# Side-chain recognition between a minibinder and a Leptospira transporter

The target is a transporter from Leptospira, possibly a single domain of it.

Target sequence: MNFKLRSFFILFAFSVFVASSIEPKNKTNSPPKVSGYELVSNPSAAFGKTIQISGTVSEILYKGNSIRFLVYFSGKPVALDSDSSSLISNVQVGSYVSVCGFYLKDRELKSNGVPTSMPFILVDSPDCR

Starting design, a 74-residue minibinder: SEKELWKSLRMVVKQLQGVQASKKIDPETKEALIAALEKSIEKLLIQIDIAKLKEHPGVDFGFKTEEEAEEALQ

In silico complex, binder last:
């Protein structure tokens, strides 16, 4: 293997950056997940963490090249936005979902036609893998 | 395009998560990186909403018009 110079570069790129503790044999090395109930109760504690939303879809606000839908926790809506083709194809009102995503901020969106401030989640994993 | 905006958004979110999880970045640098990445994410989300609104006028994406969304992008 003629890798006098190439082996220096190949192996140096591998684990130089720590964020790549790269043996996710068991699971992801992501931080602990935050539930929808915790999110609606204490949004500041959810920031920067993986949010797991498990529940029944109550409303679809948009379905096209992406999907935006609501799930309720303790009577409060949480909005989820995703470009996942599996969610776009399969999610409908009444569907049970278990997705993981990232909480950014609250947004004012309509819930049953009423403008409502709610947590806005960017879906990262449509099945929490 | 909306597809490219989603790709960029996922990339920035991964960067943010990596910065947040890192214990090797000094606290002041970490805080500055998180703030910059958060701002980038907010702008990307507005741009995605603009793209959605252009494809499906009249659907409520949290902005009333494209003009309102572009002002928020400032």

The site consists of β-strands and adjoining loops. The target offers hydrophobic surface at Phe47, Tyr62, Phe102, Leu104, Phe120 and Leu122, negative charge at Asp81 and Asp83, and positive charge at Arg68, Lys105, Arg107 and Lys110. The binder meets it with two helices and the loop that follows them.

All structures and binding outcomes here are computed rather than measured. Each variant is built on the running best, initially the starting design, and its substitutions are carried forward only where stated.

## Gly62→Val

Gly62→Val, in the binder's trailing loop, is predicted to be tolerated, without benefit. Glycine only grazes the target, whereas valine rests against its Glu108, Leu109, Lys110 and Pro115. However, the pose shifts and binder Phe61 loses its contacts, which may offset the added packing.

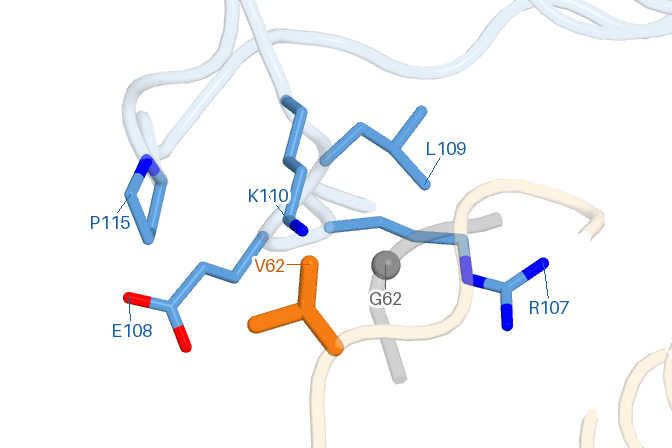
Gly62→Val, with the old residue gray, the new one orange, and target Arg107, Glu108, Leu109, Lys110 and Pro115 blue. In every panel, a dashed line is a polar contact in that particular model; the text follows the consensus of the predictions, so the two can differ.

## Gln20→Lys

Gln20→Lys in helix 1 leaves predicted binding about the same. Glutamine lies against target Gly48, while lysine merely brushes Phe47, so the original contact appears to contribute little.

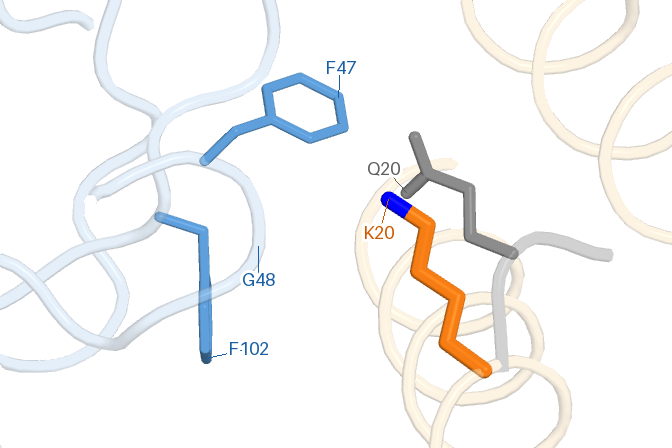
Gln20→Lys beside target Phe47, Gly48 and Phe102.

## Glu2→Leu and Gln17→Lys

Together, Glu2→Leu and Gln17→Lys in helix 1 are predicted to diminish binding. In the running best, Glu2 hydrogen-bonds to target Ser66 and Gln17 leans on target Phe102. The variant cannot be placed reliably, so its contacts are unknown, and neither substitution can be singled out.

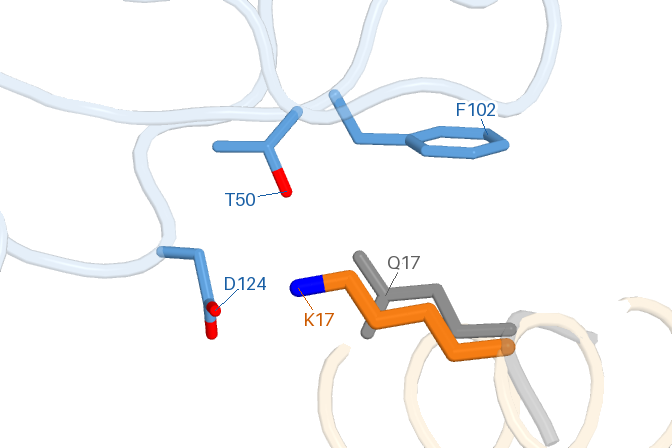
Gln17→Lys, overlaid on the earlier pose, with target Thr50, Phe102 and Asp124.

## Arg10→Lys and His56→Asn

The calculation is indifferent to Arg10→Lys in helix 1 combined with His56→Asn in the trailing loop. Lysine preserves the salt bridge to target Asp83. Asparagine, like histidine, sits against target Tyr62, and it adds a hydrogen bond to that residue with no evident reward.

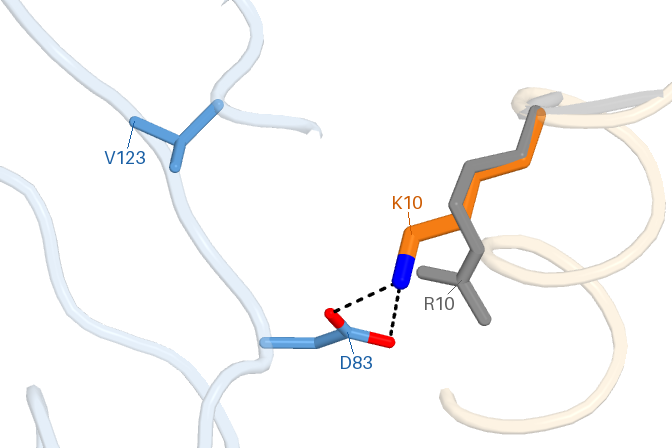
Arg10→Lys, overlaid in the new pose, with target Asp83 and Val123.

## Val13→Trp

Val13→Trp in helix 1 is predicted to be tolerated. The indole keeps valine's contact with target Phe102 and extends to Asp124, but binder Gln17 parts from Phe102. The extra bulk seems to redistribute packing without improving it.

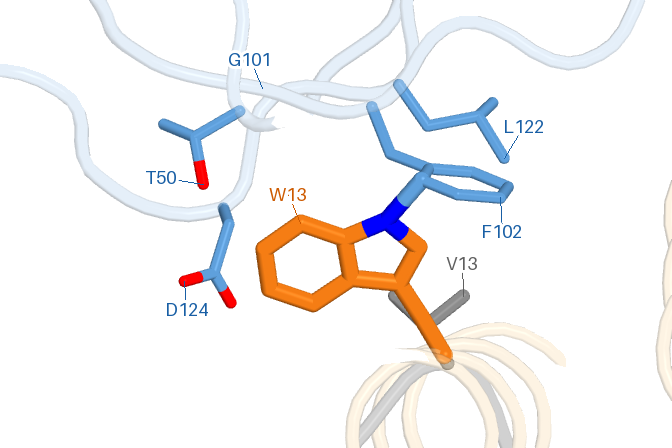
Val13→Trp among target Thr50, Gly101, Phe102, Leu122 and Asp124.

## Asp49→Pro

Asp49→Pro in helix 2 is predicted to be severely damaging. Aspartate forms salt bridges with target Arg68 and Arg107, and with proline no dependable pose emerges. Proline lacks both the charge and the backbone NH that a helix uses, so lost pairing and helix distortion are both plausible causes.

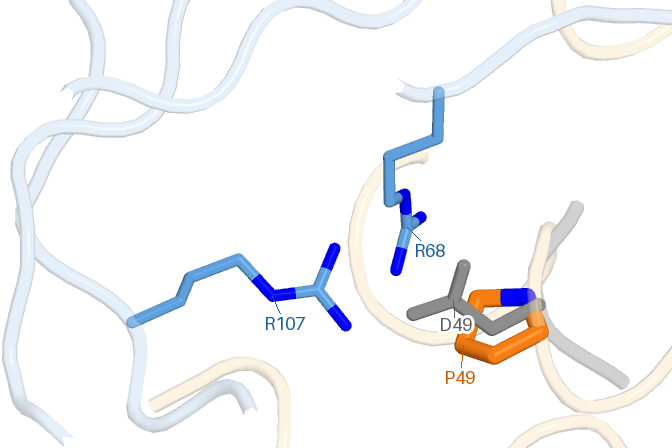
Asp49→Pro, overlaid on the earlier pose, with target Arg68 and Arg107.

## Leu9→Val and Lys52→Gln

Pairing Leu9→Val in helix 1 with Lys52→Gln in helix 2 makes little difference to predicted binding. The shorter valine nearly loses touch with target Leu122. Glutamine stays against target Tyr62 and exchanges the salt bridge to Asp81 for a hydrogen bond to Ser66. It also removes a positive charge near target Arg68, which may compensate.

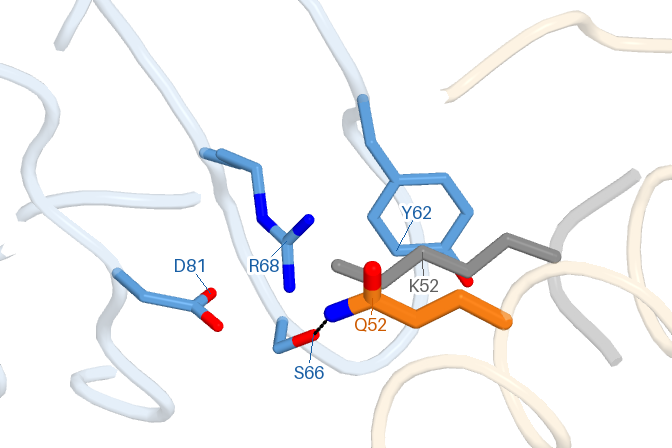
Lys52→Gln with target Tyr62, Ser66, Arg68 and Asp81.

## Lys24→Ser and Asp60→Asn

The loop substitutions Lys24→Ser and Asp60→Asn are neutral in the calculation. Binder position 24 makes no lasting contact in either form. Asn60 still lies along target Lys110 but gives up the salt bridge, which therefore looks dispensable.

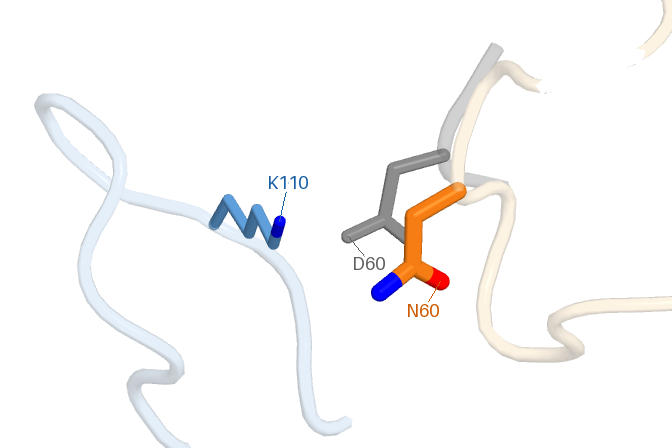
Asp60→Asn next to target Lys110.

## Glu42→Asp and Phe61→Asp

Glu42→Asp in helix 2, with Phe61→Asp in the trailing loop, is predicted to boost binding. Glutamate hardly reaches target Lys105, whereas the shorter aspartate forms a salt bridge with it. Binder position 61 gives up its packing on target Tyr62 and its backbone hydrogen bond to Arg107, finding no stable partner in this model.

The new bridge may help, as may added negative charge near a basic surface, but the substitutions are not tested separately. Both are carried into the new running best.

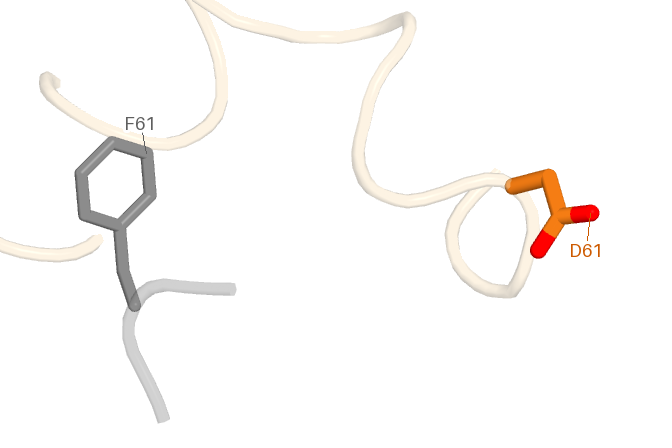
Phe61→Asp, overlaid in the new pose, with no target residue near enough to draw.

## Trp6→Phe

Trp6→Phe in helix 1 is favored by the calculation and joins the running best. Both rings nestle against target Ser66, Asp81, Ser82, Asp83 and Leu122. Binder Leu9 now replaces Val13 against target Leu104, and binder Lys52 gains packing on target Arg68. The smaller ring may let the helices settle better, although its own contacts do not explain the gain.

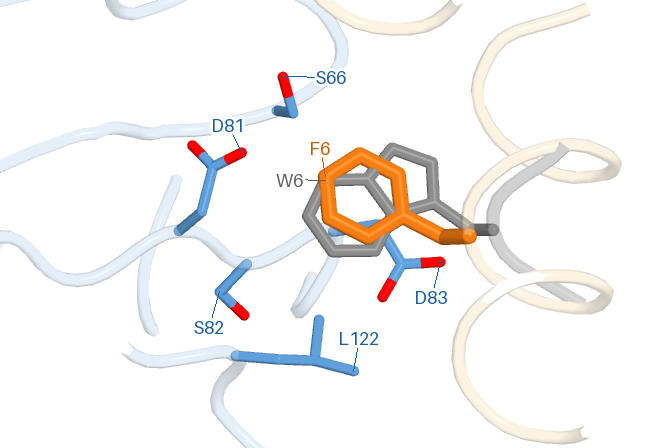
Trp6→Phe against target Ser66, Asp81, Ser82, Asp83 and Leu122.

## Asp61→Leu

Predicted binding holds steady with Asp61→Leu in the trailing loop. In the model of the current running best, Asp61 has acquired a salt bridge to target Arg68; leucine turns to target Tyr62 instead. Either kind of contact appears to serve.

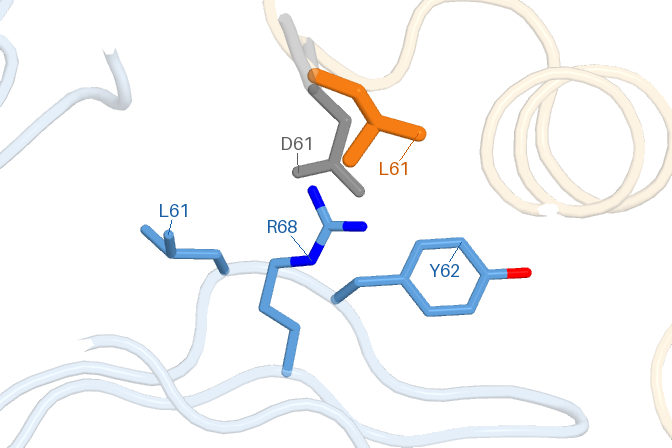
Asp61→Leu, overlaid in the new pose, with target Leu61, Tyr62 and Arg68.

## Leu9→Tyr and Asp49→Ile

Leu9→Tyr and Asp49→Ile, one in each helix, are strongly disfavored by the calculation. Tyrosine keeps target Leu122 but loses Leu104. Isoleucine touches target Arg107 yet cannot replace the salt bridges to it and Arg68, and the pose shifts. Lost charge pairing would fit the proline result, though tyrosine's bulk may contribute.

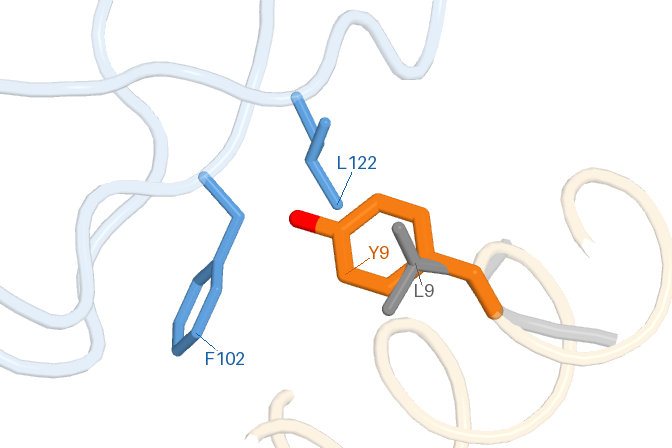
Leu9→Tyr, overlaid in the new pose, with target Phe102 and Leu122.

## Leu9→Ile and Asp42→Ser

Combining Leu9→Ile in helix 1 with Asp42→Ser in helix 2 is predicted to diminish binding sharply. The β-branched isoleucine retains target Leu122 but not Leu104, serine loses the link to target Lys105, and the binder moves. Loosening both helices at once may account for the drop, but the share of each is unknown.

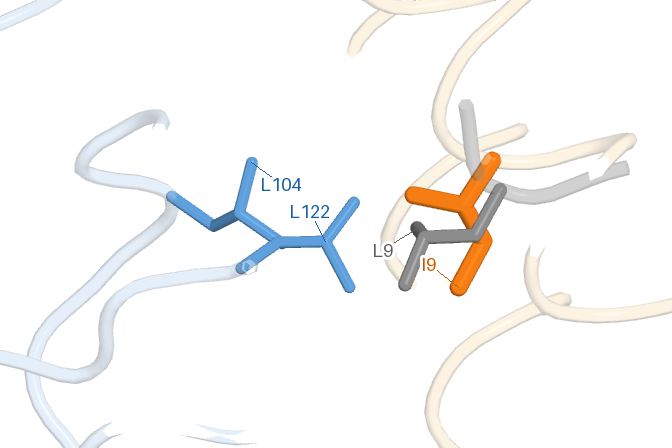
Leu9→Ile near target Leu104 and Leu122.

## Gln20→Leu

Gln20→Leu in helix 1 is predicted to be tolerated. Glutamine, which now hydrogen-bonds to the backbone of target Phe47, gives way to nonpolar packing on the same residue. As with lysine, the position seems undemanding.

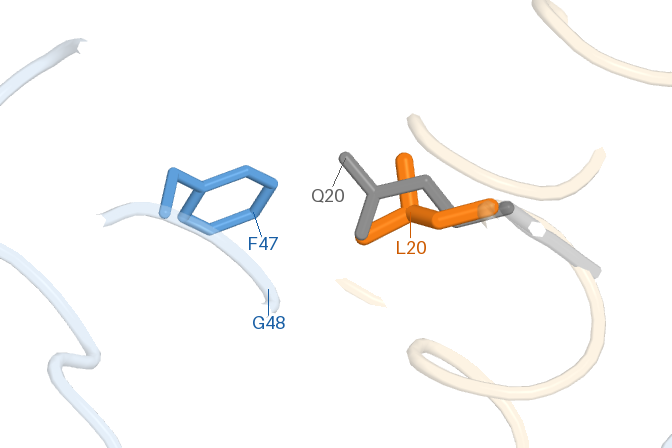
Gln20→Leu, overlaid in the new pose, with target Phe47 and Gly48.

## Phe6→Asn and Asp49→Gly

Phe6→Asn in helix 1 plus Asp49→Gly in helix 2 is predicted to be highly damaging. The ring's broad packing shrinks to a glancing contact with target Asp83, and glycine offers nothing to target Arg68 or Arg107. The pose shifts, and a new salt bridge from binder Asp61 to Arg107 does not rescue it. Either loss could be responsible, as could glycine's low helix propensity.

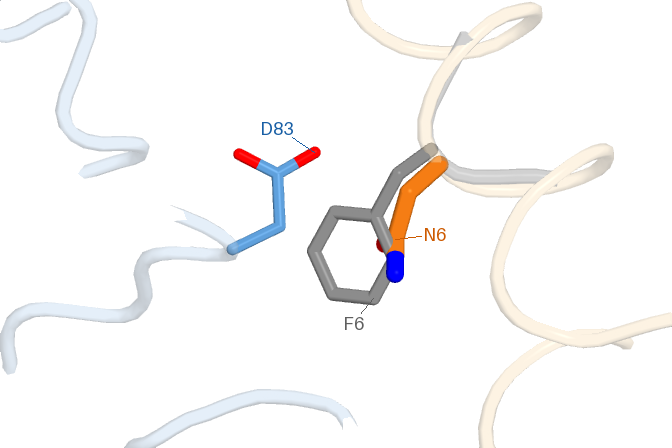
Phe6→Asn, overlaid in the new pose, with target Asp83.

## Phe6→Tyr and Asp42→Trp

With Phe6→Tyr in helix 1 and Asp42→Trp in helix 2, computed binding is essentially unchanged. Tyrosine preserves the ring's contacts and adds a hydrogen bond to target Asp81. Tryptophan replaces the salt bridge to target Lys105 with packing along Lys105 and Arg107. That bridge thus appears replaceable, at least when other contacts are supplied.

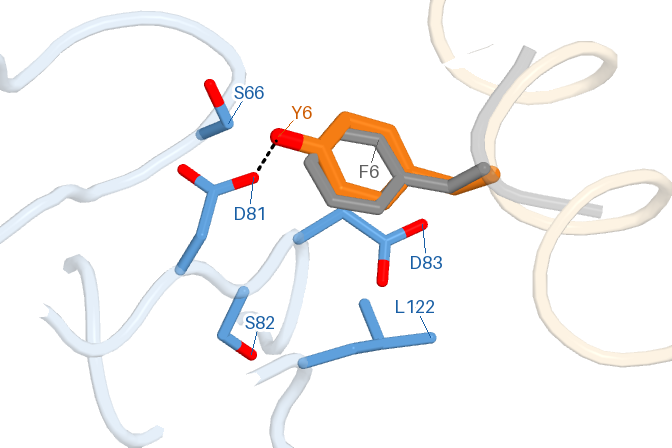
Phe6→Tyr against target Ser66, Asp81, Ser82, Asp83 and Leu122.

## Ile34→Val

Ile34→Val in helix 2 has little predicted effect. Isoleucine only skims target Phe47, and valine makes no persistent contact. Although the pose shifts, the position seems peripheral.

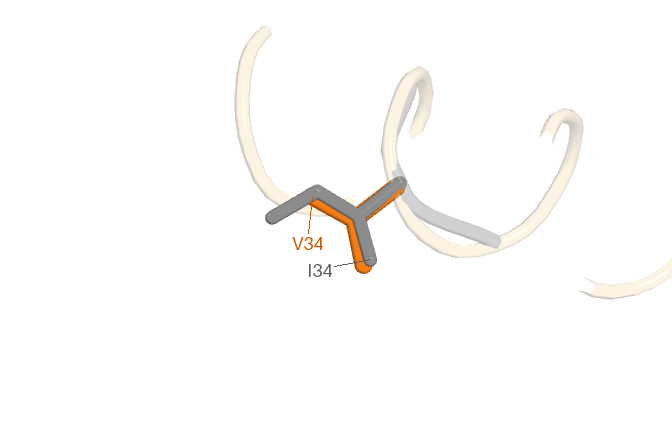
Ile34→Val, overlaid in the new pose, with no target residue near enough to draw.

## Lys52→Leu

Lys52→Leu in helix 2 is disfavored by the calculation. Leucine remains against target Tyr62 but loses the hydrogen bond to Ser66, the salt bridge to Asp81 and the packing on Arg68. Since glutamine is tolerated in an earlier paired variant, a polar tip probably matters more than the charge itself.

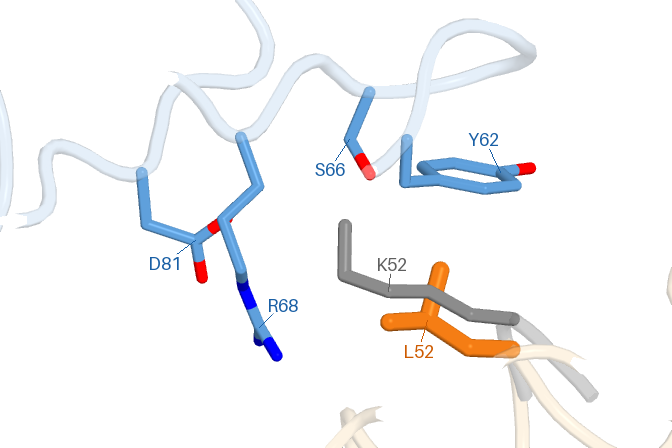
Lys52→Leu with target Tyr62, Ser66, Arg68 and Asp81.

## Arg10→Ile

Arg10→Ile in helix 1 is predicted to be neutral. The salt bridge to target Asp83 disappears, while isoleucine meets target Leu122. Binder Val13 and Lys14 also reach target Leu104 and Phe102, respectively, so new packing may balance the lost ion pair.

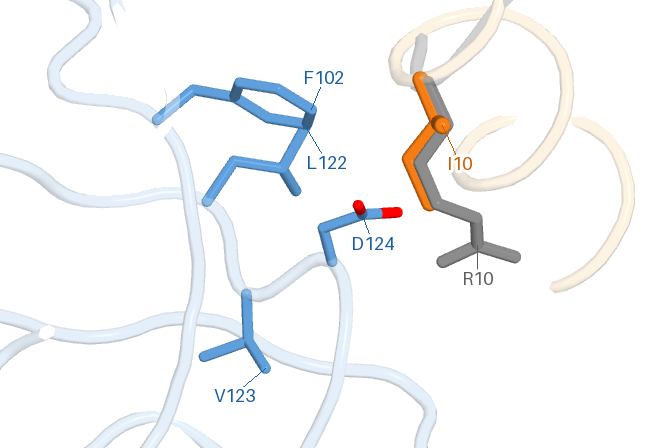
Arg10→Ile, overlaid in the new pose, with target Phe102, Leu122, Val123 and Asp124.

## The design with Trp6→Phe, Glu42→Asp and Phe61→Asp

The best design overall carries these three substitutions. It is predicted to bind far better than the starting design, and its interface is modelled with confidence.

Final sequence: SEKELFKSLRMVVKQLQGVQASKKIDPETKEALIAALEKSIDKLLIQIDIAKLKEHPGVDDGFKTEEEAEEALQ

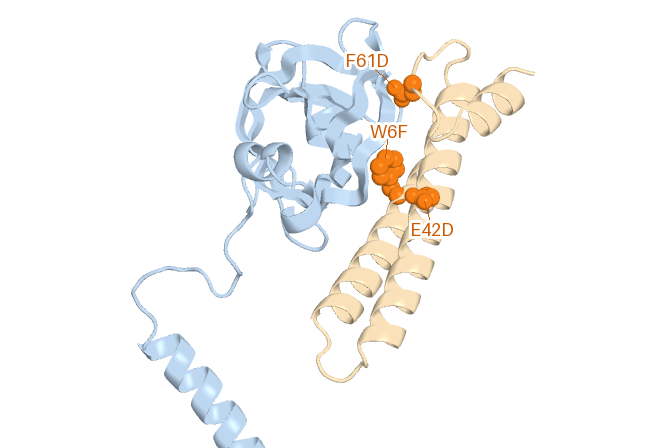
The final complex, with the target pale blue, the binder pale orange and side chains that differ from the start as orange spheres.

## What the target wants from a binder

On helix 1, the predictions favor an aromatic ring at position 6, facing target Ser66, Asp81 to Asp83 and Leu122. Phenylalanine is preferred to tryptophan, and tyrosine appears acceptable. Leucine is the best-supported choice at position 9, where it spans target Leu104 and Leu122. Binder Ile41 and Leu45 add to this hydrophobic contact but are untested.

On helix 2, they favor aspartate at 49, paired with target Arg68 and Arg107, and a long polar side chain at 52. Position 42 seems best served by a residue that engages target Lys105, through charge or packing. Binder positions 10, 13, 20, 34, 56 and 60 to 62 accept the alternatives tried.

The calculations argue against proline at 49 and leucine at 52. Every variant lacking Asp49 fares far worse, although each also carries a second substitution or a helix-breaking residue. Asparagine at 6, tyrosine or isoleucine at 9, serine at 42, and leucine at 2 with lysine at 17 also warrant caution, on the evidence of paired substitutions only.